The target is a thioesterase from Saprospirales.

Target sequence: MTMEKAERIVDQMYSKDAFSQWLGIEVVAVAAGHCVLRMEVRETMLNGFGIAHGGISYSLADSALAFASNSQGRHALSIETSISHTAPLKAGDIITATATEEQCSRRIGLYRVEVRKADGQLAAIFKGTVYRKSQDWKV

Starting minibinder sequence: SLFAARGGGWSKKDLRALAREIRRLRRRLRRLARRNPKVRSLYRSFERSMRRLRRRVRRPGKAEDYAQAFAVVAELAENQLAKIL

The predicted pose of the binder on its target:
């Protein structure tokens, strides 16, 4: 797997990912099994307490999982995810999701995603399991 | 590594240290890329990521708001380099 192929896969996925684009998610770095995304927390993403809805961190981490797992070259679909929120986020926060591959077998990939604030504070820890299909990305 | 994830914030001194470490990594990648095609590919990818981040710093916003992203990108590049070497 070349760095360029991993990047082409994620570019193709992102270009068709209206949801990630609507959230303002940006792809910063890609390697096979790894992905770095960033976004800004907007005022419209806050809950009734004035902090970011938990779904915002989840959505950022879920996209990072999808891009990291597919960057290995085969089509992959998430089958189980979990998230723990460790710090509140507020409007204007710039957050970074870093997806790393913890295990990759023939059919199962396991990924950890850390969501961090600009100052490095951990805002969420996410774990995802993906099913790896036989289909290769053609990019 | 000064690229490791930080809790508790980035002082002005820490930001300067991060910038120095990133410049050092860039020089090392460029040097190794001359003889190693895998490092050359990594160097090009690192430069693309750094350009994306630098463009964001020029918008309304502060360099501090992107320090974590710079650190993570540099750490990824360093880890990938270790796998190649």
């Amino acid at each position: 797997m070349t760095m360029e192929k991993a990047e082409r896969i994620v570019d193709q996925m992102y270009s068709k990912d209206a949801f990630s684009q609507w959230l303002g998610i940006e792809v910063v770095a890609v390697a096979a099994g790894h992905c770095v995304l960033r976004m800004e927390v907007r005022e419209t993403m806050l809950n009734g307490f004035g902090i970011a809805h938990g779904g915002i961190s989840y959505s950022l981490a879920d996209s990072a999982l999808a891009f990291a797992s597919n960057s290995q070259g085969r089509h992959a679909l998430s089958i189980e995810t979990s998230i723990s929120h460790t710090a509140p986020l507020k409007a204007g926060d710039i957050i970074t999701a870093t997806a790393t591959e913890e295990q990759c077998s023939r059919r199962i990939g396991l990924y950890r995603v850390e969501v961090r604030k600009a100052d490095g504070q951990l805002a969420a820890i996410f774990k995802g399991t993906v099913y790896r299909k036989s289909q290769d990305w053609k990019v | 590594s000064l690229f490791a994830a930080r809790g508790g914030g980035w002082s002005k001194k820490d930001l300067r240290a991060l910038a120095r470490e990133i410049r050092r990594l860039r020089r090392r990648l460029r040097r190794l890329a001359r003889r190693n095609p895998k490092v050359r590919s990594l160097y090009r990818s690192f430069e693309r990521s750094m350009r994306r981040l630098r463009r964001r710093v020029r918008r309304p916003g502060k360099a501090e708001d992107y320090a974590q992203a710079f650190a993570v990108v540099a750490e990824l590049a360093e880890n990938q380099l270790a796998k190649i070497l």

All structures and binding effects described here are computed, not measured.

In the first variant, R6->F makes predicted binding weaker. The binder's R6 lies in a loop and only grazes target D119, G120 and Q121. Phenylalanine retains just the faint contact with G120, and the neighboring binder residue A5 stops packing against target R116. That loss may contribute, as may the removal of a positive charge near the acidic D119. The starting design remains the running best.

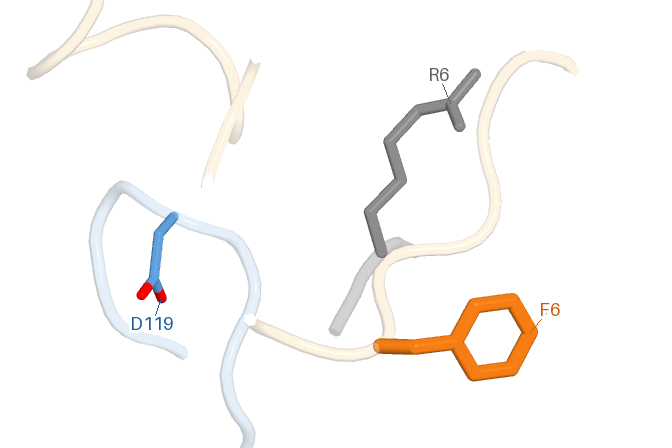
R6->F near target D119, with the old side chain in gray, the new one in orange and the target in blue. Dashes in these pictures mark polar contacts in a single prediction; the discussion ignores those that don't recur across predictions.

The Q68->M variant's predicted affinity is far lower than that of the running best. On binder helix 3, Q68 rests against target R116, A118 and G120. Methionine cannot be placed reliably, so its contacts offer no explanation. It has a similar size but lacks the amide, which suggests that polarity matters here. Q68 stays.

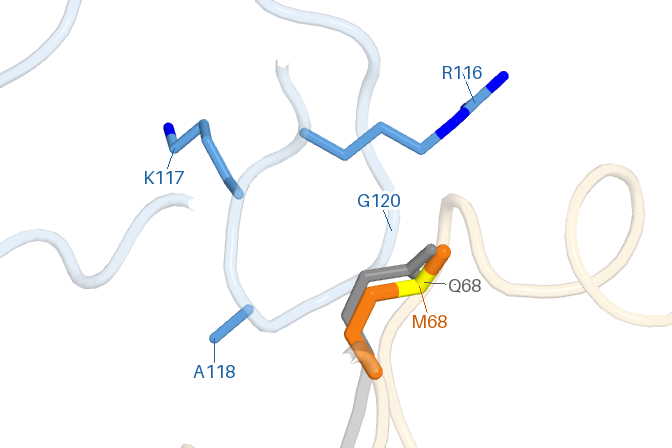
Q68->M with target R116, K117, A118 and G120.

The computed effect of R48->E is unfavorable for binding. R48, on binder helix 2, forms a salt bridge with target E7, and glutamate replaces that attraction with two nearby negative charges. Binder R52 also loses its hydrogen bond to the backbone of target V28. New contacts from binder L42 to target M3 and from binder R44 to target E4 apparently do not compensate, and R48 is kept.

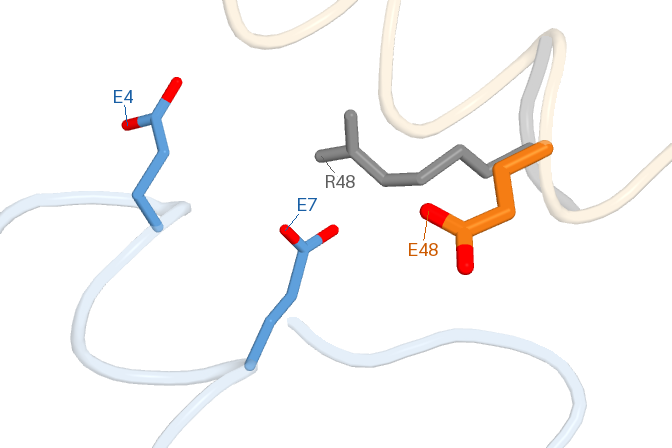
R48->E beside target E4 and E7.

Against the target, the L53->E variant is predicted to perform worse than the running best. L53, on binder helix 2, packs against target V28. Glutamate keeps that contact and forms a salt bridge with target R38, but binder Y66 loses its hydrogen bond to the same arginine. The ion pair probably fails to repay this loss and the cost of placing a charge against a nonpolar side chain. The substitution is dropped.

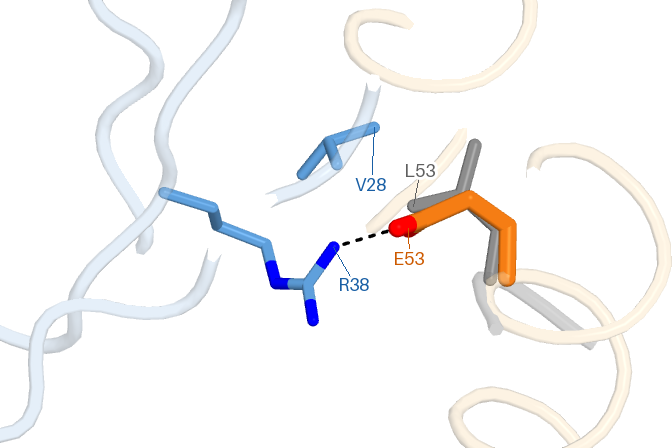
L53->E with target V28 and R38.

After Q80->D, the binder is expected to show a large loss in affinity relative to the running best. Q80 extends from binder helix 3 to target A31, whereas the position of the aspartate is uncertain. Its shorter reach, its charge and its poor helix propensity are all possible causes, but the contacts cannot distinguish them. Q80 is retained.

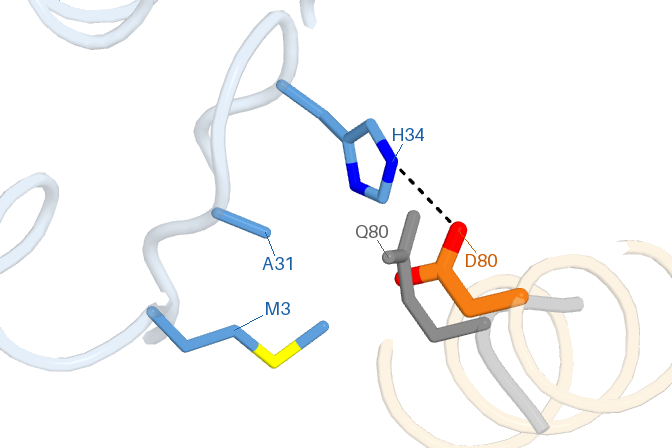
Q80->D near target M3, A31 and H34.

Swapped into the running best, R56->A boosts modeled binding. On binder helix 2, R56 packs against target E26 and forms a salt bridge with it, but also lies close to the positively charged target R38. Alanine gives up the E26 contacts and only brushes R38, while binder A5 loses its packing on target R116. Relief of charge repulsion may outweigh these losses. This variant becomes the running best.

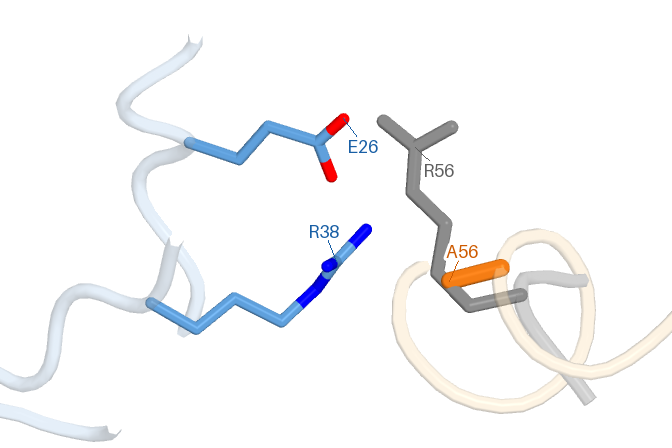
R56->A beside target E26 and R38.

V72->A makes predicted binding stronger. Both side chains pack against target V36 from binder helix 3. With alanine, binder Q68 gains a backbone-to-backbone hydrogen bond with target A118, binder L76 reaches target A29, and binder A5 again meets target R116, although binder R52 loses its packing against target V28. The smaller residue plausibly lets the helix settle closer to the target's strands. It is carried forward with R56->A.

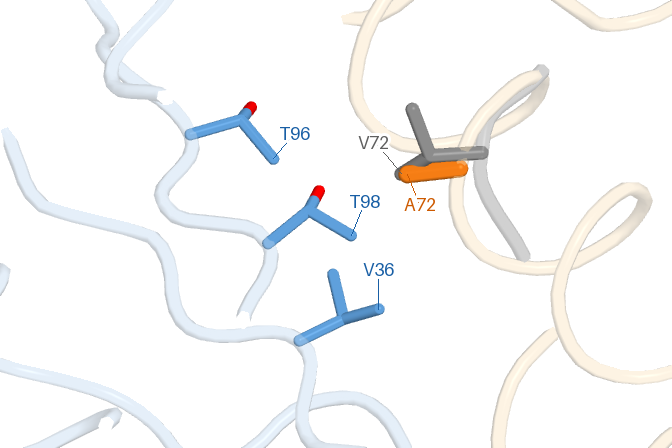
V72->A with target V36, T96 and T98.

The N79->R variant's computed affinity is about the same as that of the running best. N79, on binder helix 3, makes only glancing contact with target H34, and arginine adds an equally light touch on target T100. The position seems too peripheral for the extra length and charge to matter, and N79 remains.

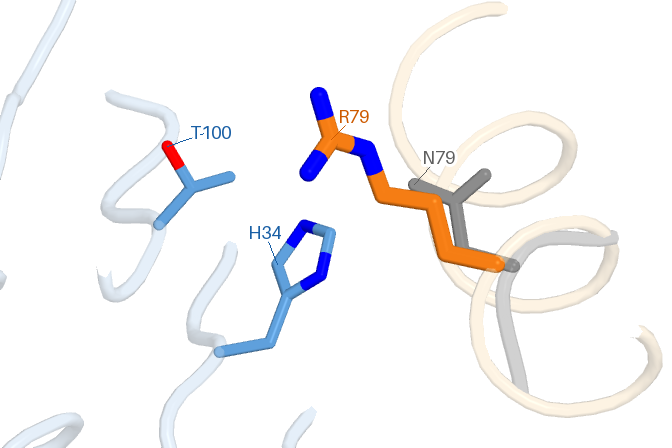
N79->R near target H34 and T100.

For L53->M, the predicted effect on binding is unfavorable. Methionine contacts target V28 as leucine does, and binder V73 gains packing against target A29, so the contacts do not account for the result. Together with the glutamate variant, this suggests a preference for the compact, branched, nonpolar shape of leucine, which is kept.

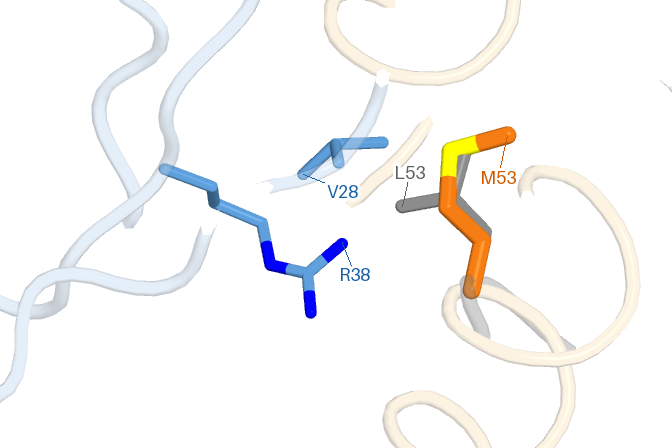
L53->M with target V28 and R38.

The A69->T variant is predicted to perform on par with the running best. A69, on binder helix 3, hardly reaches target T96. Threonine packs against target V28, R38 and T96 and hydrogen-bonds to T96, while binder V73 gains contacts with target V28 and A29. However, the backbone hydrogen bond between binder Q68 and target A118 disappears. The gains and the loss may cancel, and the substitution is not adopted.

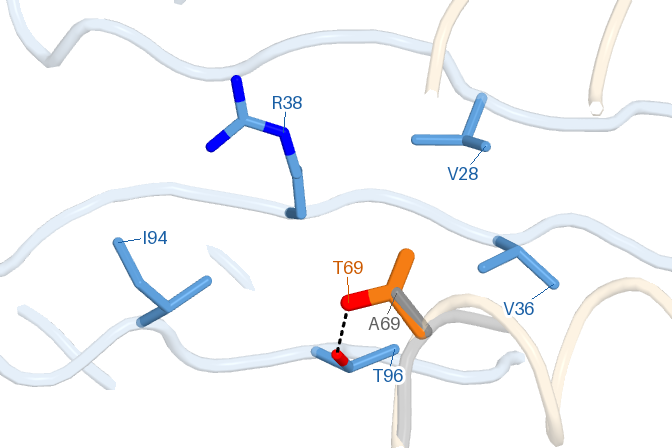
A69->T among target V28, V36, R38, I94 and T96.

After L42->M, the binder shows a steep fall in predicted affinity. L42, on binder helix 2, sits against target M3, which the new methionine scarcely contacts. Binder S49 gains packing against target A29, and binder R59 forms a salt bridge with target E26, but these apparently cannot replace the hydrophobic fit of leucine. The running best is unchanged.

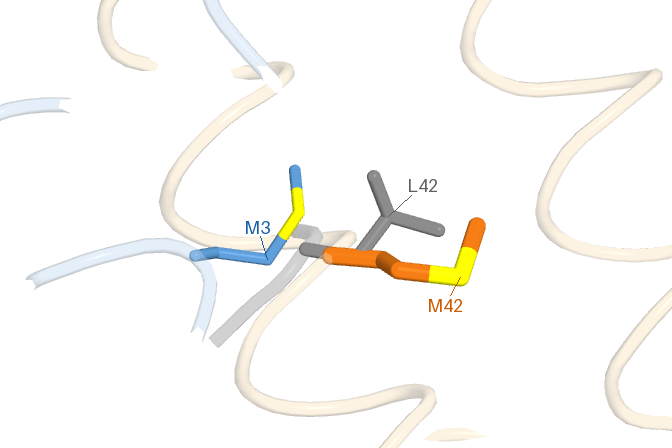
L42->M beside target M3.

Introduced into the running best, L76->V severely impairs modeled binding. From binder helix 3, L76 spans target A29 and H34, whereas the shorter valine reaches only H34. Binder Y66 also loses its packing against target I94, and binder Q68 its backbone bond to target A118. Contacts appear elsewhere, including a hydrogen bond from binder Q80 to target H34, yet the reach of leucine seems more important for seating this helix. L76 stays.

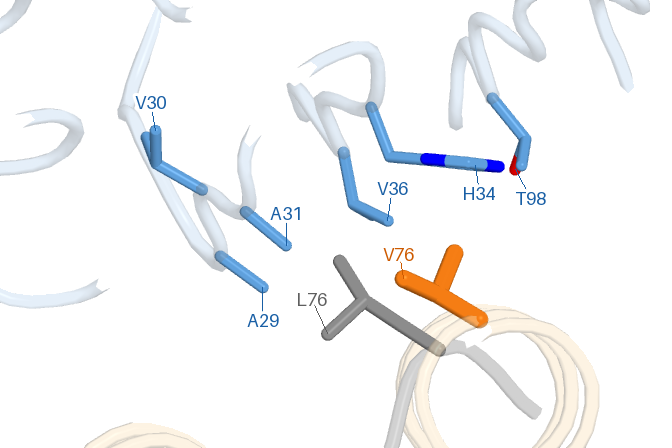
L76->V among target A29, V30, A31, H34, V36 and T98.

S49->R makes predicted binding much weaker. S49, on binder helix 2, lies against target V28 and hydrogen-bonds to its backbone. Arginine instead forms a salt bridge with target E7, packs against target A29 and bonds to the backbone of target V30. Meanwhile, binder S41, S45 and R52 lose contacts with target M3, E7 and V28, respectively. The bulky side chain probably makes its own interactions at the expense of those along the helix, and serine is retained.

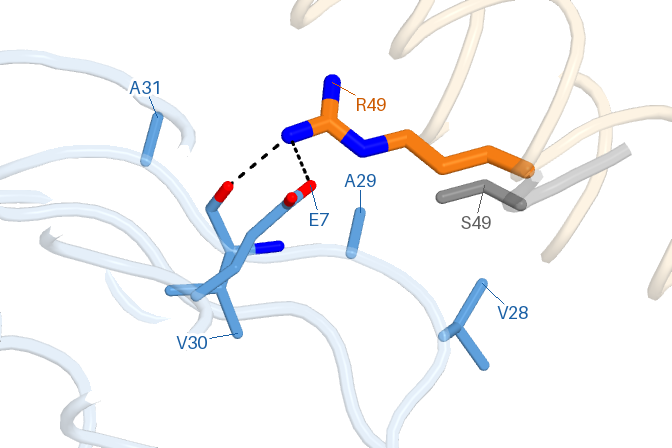
S49->R with target E7, V28, A29, V30 and A31.

The A69->G variant's expected affinity roughly matches that of the running best. Glycine, like alanine, only skims target T96. Since threonine is also neutral, this binder position appears tolerant of small residues. A69 is left in place.

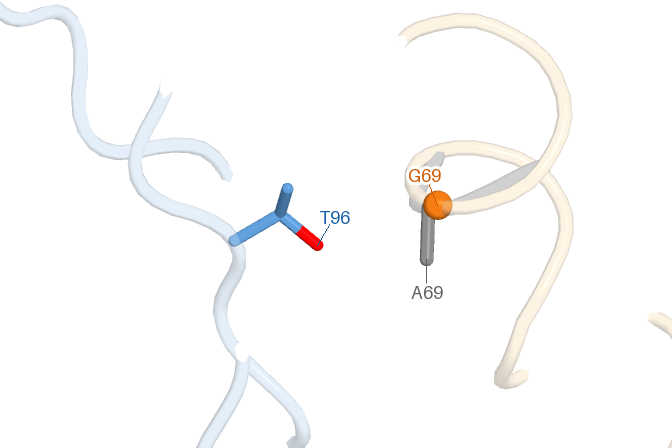
A69->G near target T96.

The computed effect of P60->S is favorable for binding. Neither residue holds a stable contact with the target from this position on binder helix 2, so the interface does not explain the gain. Removing the backbone restriction of proline might help the binder adopt a more suitable shape. The substitution joins R56->A/V72->A in the running best.

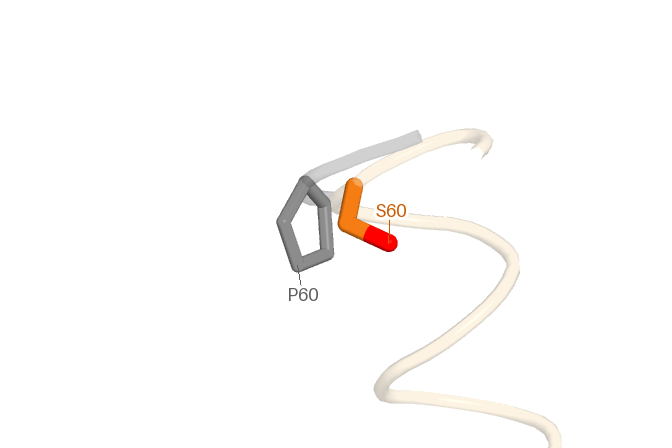
P60->S, with no target residue close enough to be drawn.

Against the target, the L42->Y variant is predicted to perform far worse than the running best. Tyrosine still packs against target M3, and binder S49 and R52 gain packing against target A29 and V28, respectively. However, the contacts that arrived with V72->A, from binder A5, Q68 and L76, are lost. The large ring may shift the binder as a whole. As with methionine, the outcome points to a specific fit for leucine, and the substitution is discarded.

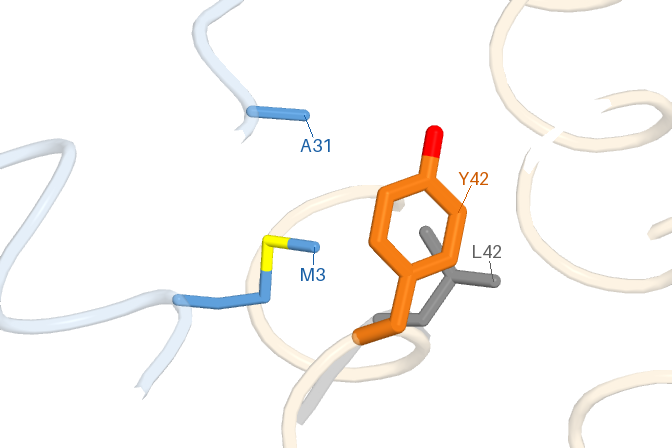
L42->Y beside target M3 and A31.

The best design overall carries R56->A/P60->S/V72->A. It is predicted to bind far better than the starting design, and its interface is modeled with confidence.

Final sequence: SLFAARGGGWSKKDLRALAREIRRLRRRLRRLARRNPKVRSLYRSFERSMRRLRRAVRRSGKAEDYAQAFAAVAELAENQLAKIL

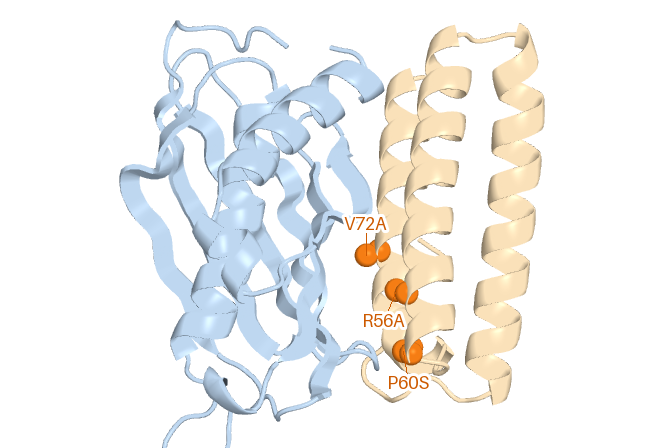
The final complex, with the target in pale blue, the binder in pale orange and the side chains changed by R56->A/P60->S/V72->A as orange spheres.

The predictions favor a binder that lays two helices across the target's strands around V28 to V36 and its helical residues M3, E4 and E7. Leucine is preferred at binder position 42 against target M3, at 53 against target V28, and at 76 against target A29, V30 and H34. A small alanine suits binder position 72, opposite target V36. Glutamine is favored at binder position 68, beside target R116, A118 and G120, and at 80, beside target A31, although each is compared with only one alternative.

On the polar side, the favored design keeps the positive binder R48 opposite target E7, with binder S41 and S45 hydrogen-bonding to target E4 and E7. The small binder S49, together with R52, engages the backbone of target V28. At the margins, the predictions prefer arginine to phenylalanine at binder position 6, alanine to arginine at 56, and serine to proline at 60, while positions 69 and 79 tolerate the substitutions tried. They disfavor a negative charge facing target E7, a long positive side chain at binder position 56 near target R38, extra bulk at binder positions 49 and 72, and changes to the shape or charge of the interface leucines, even when these bring new contacts.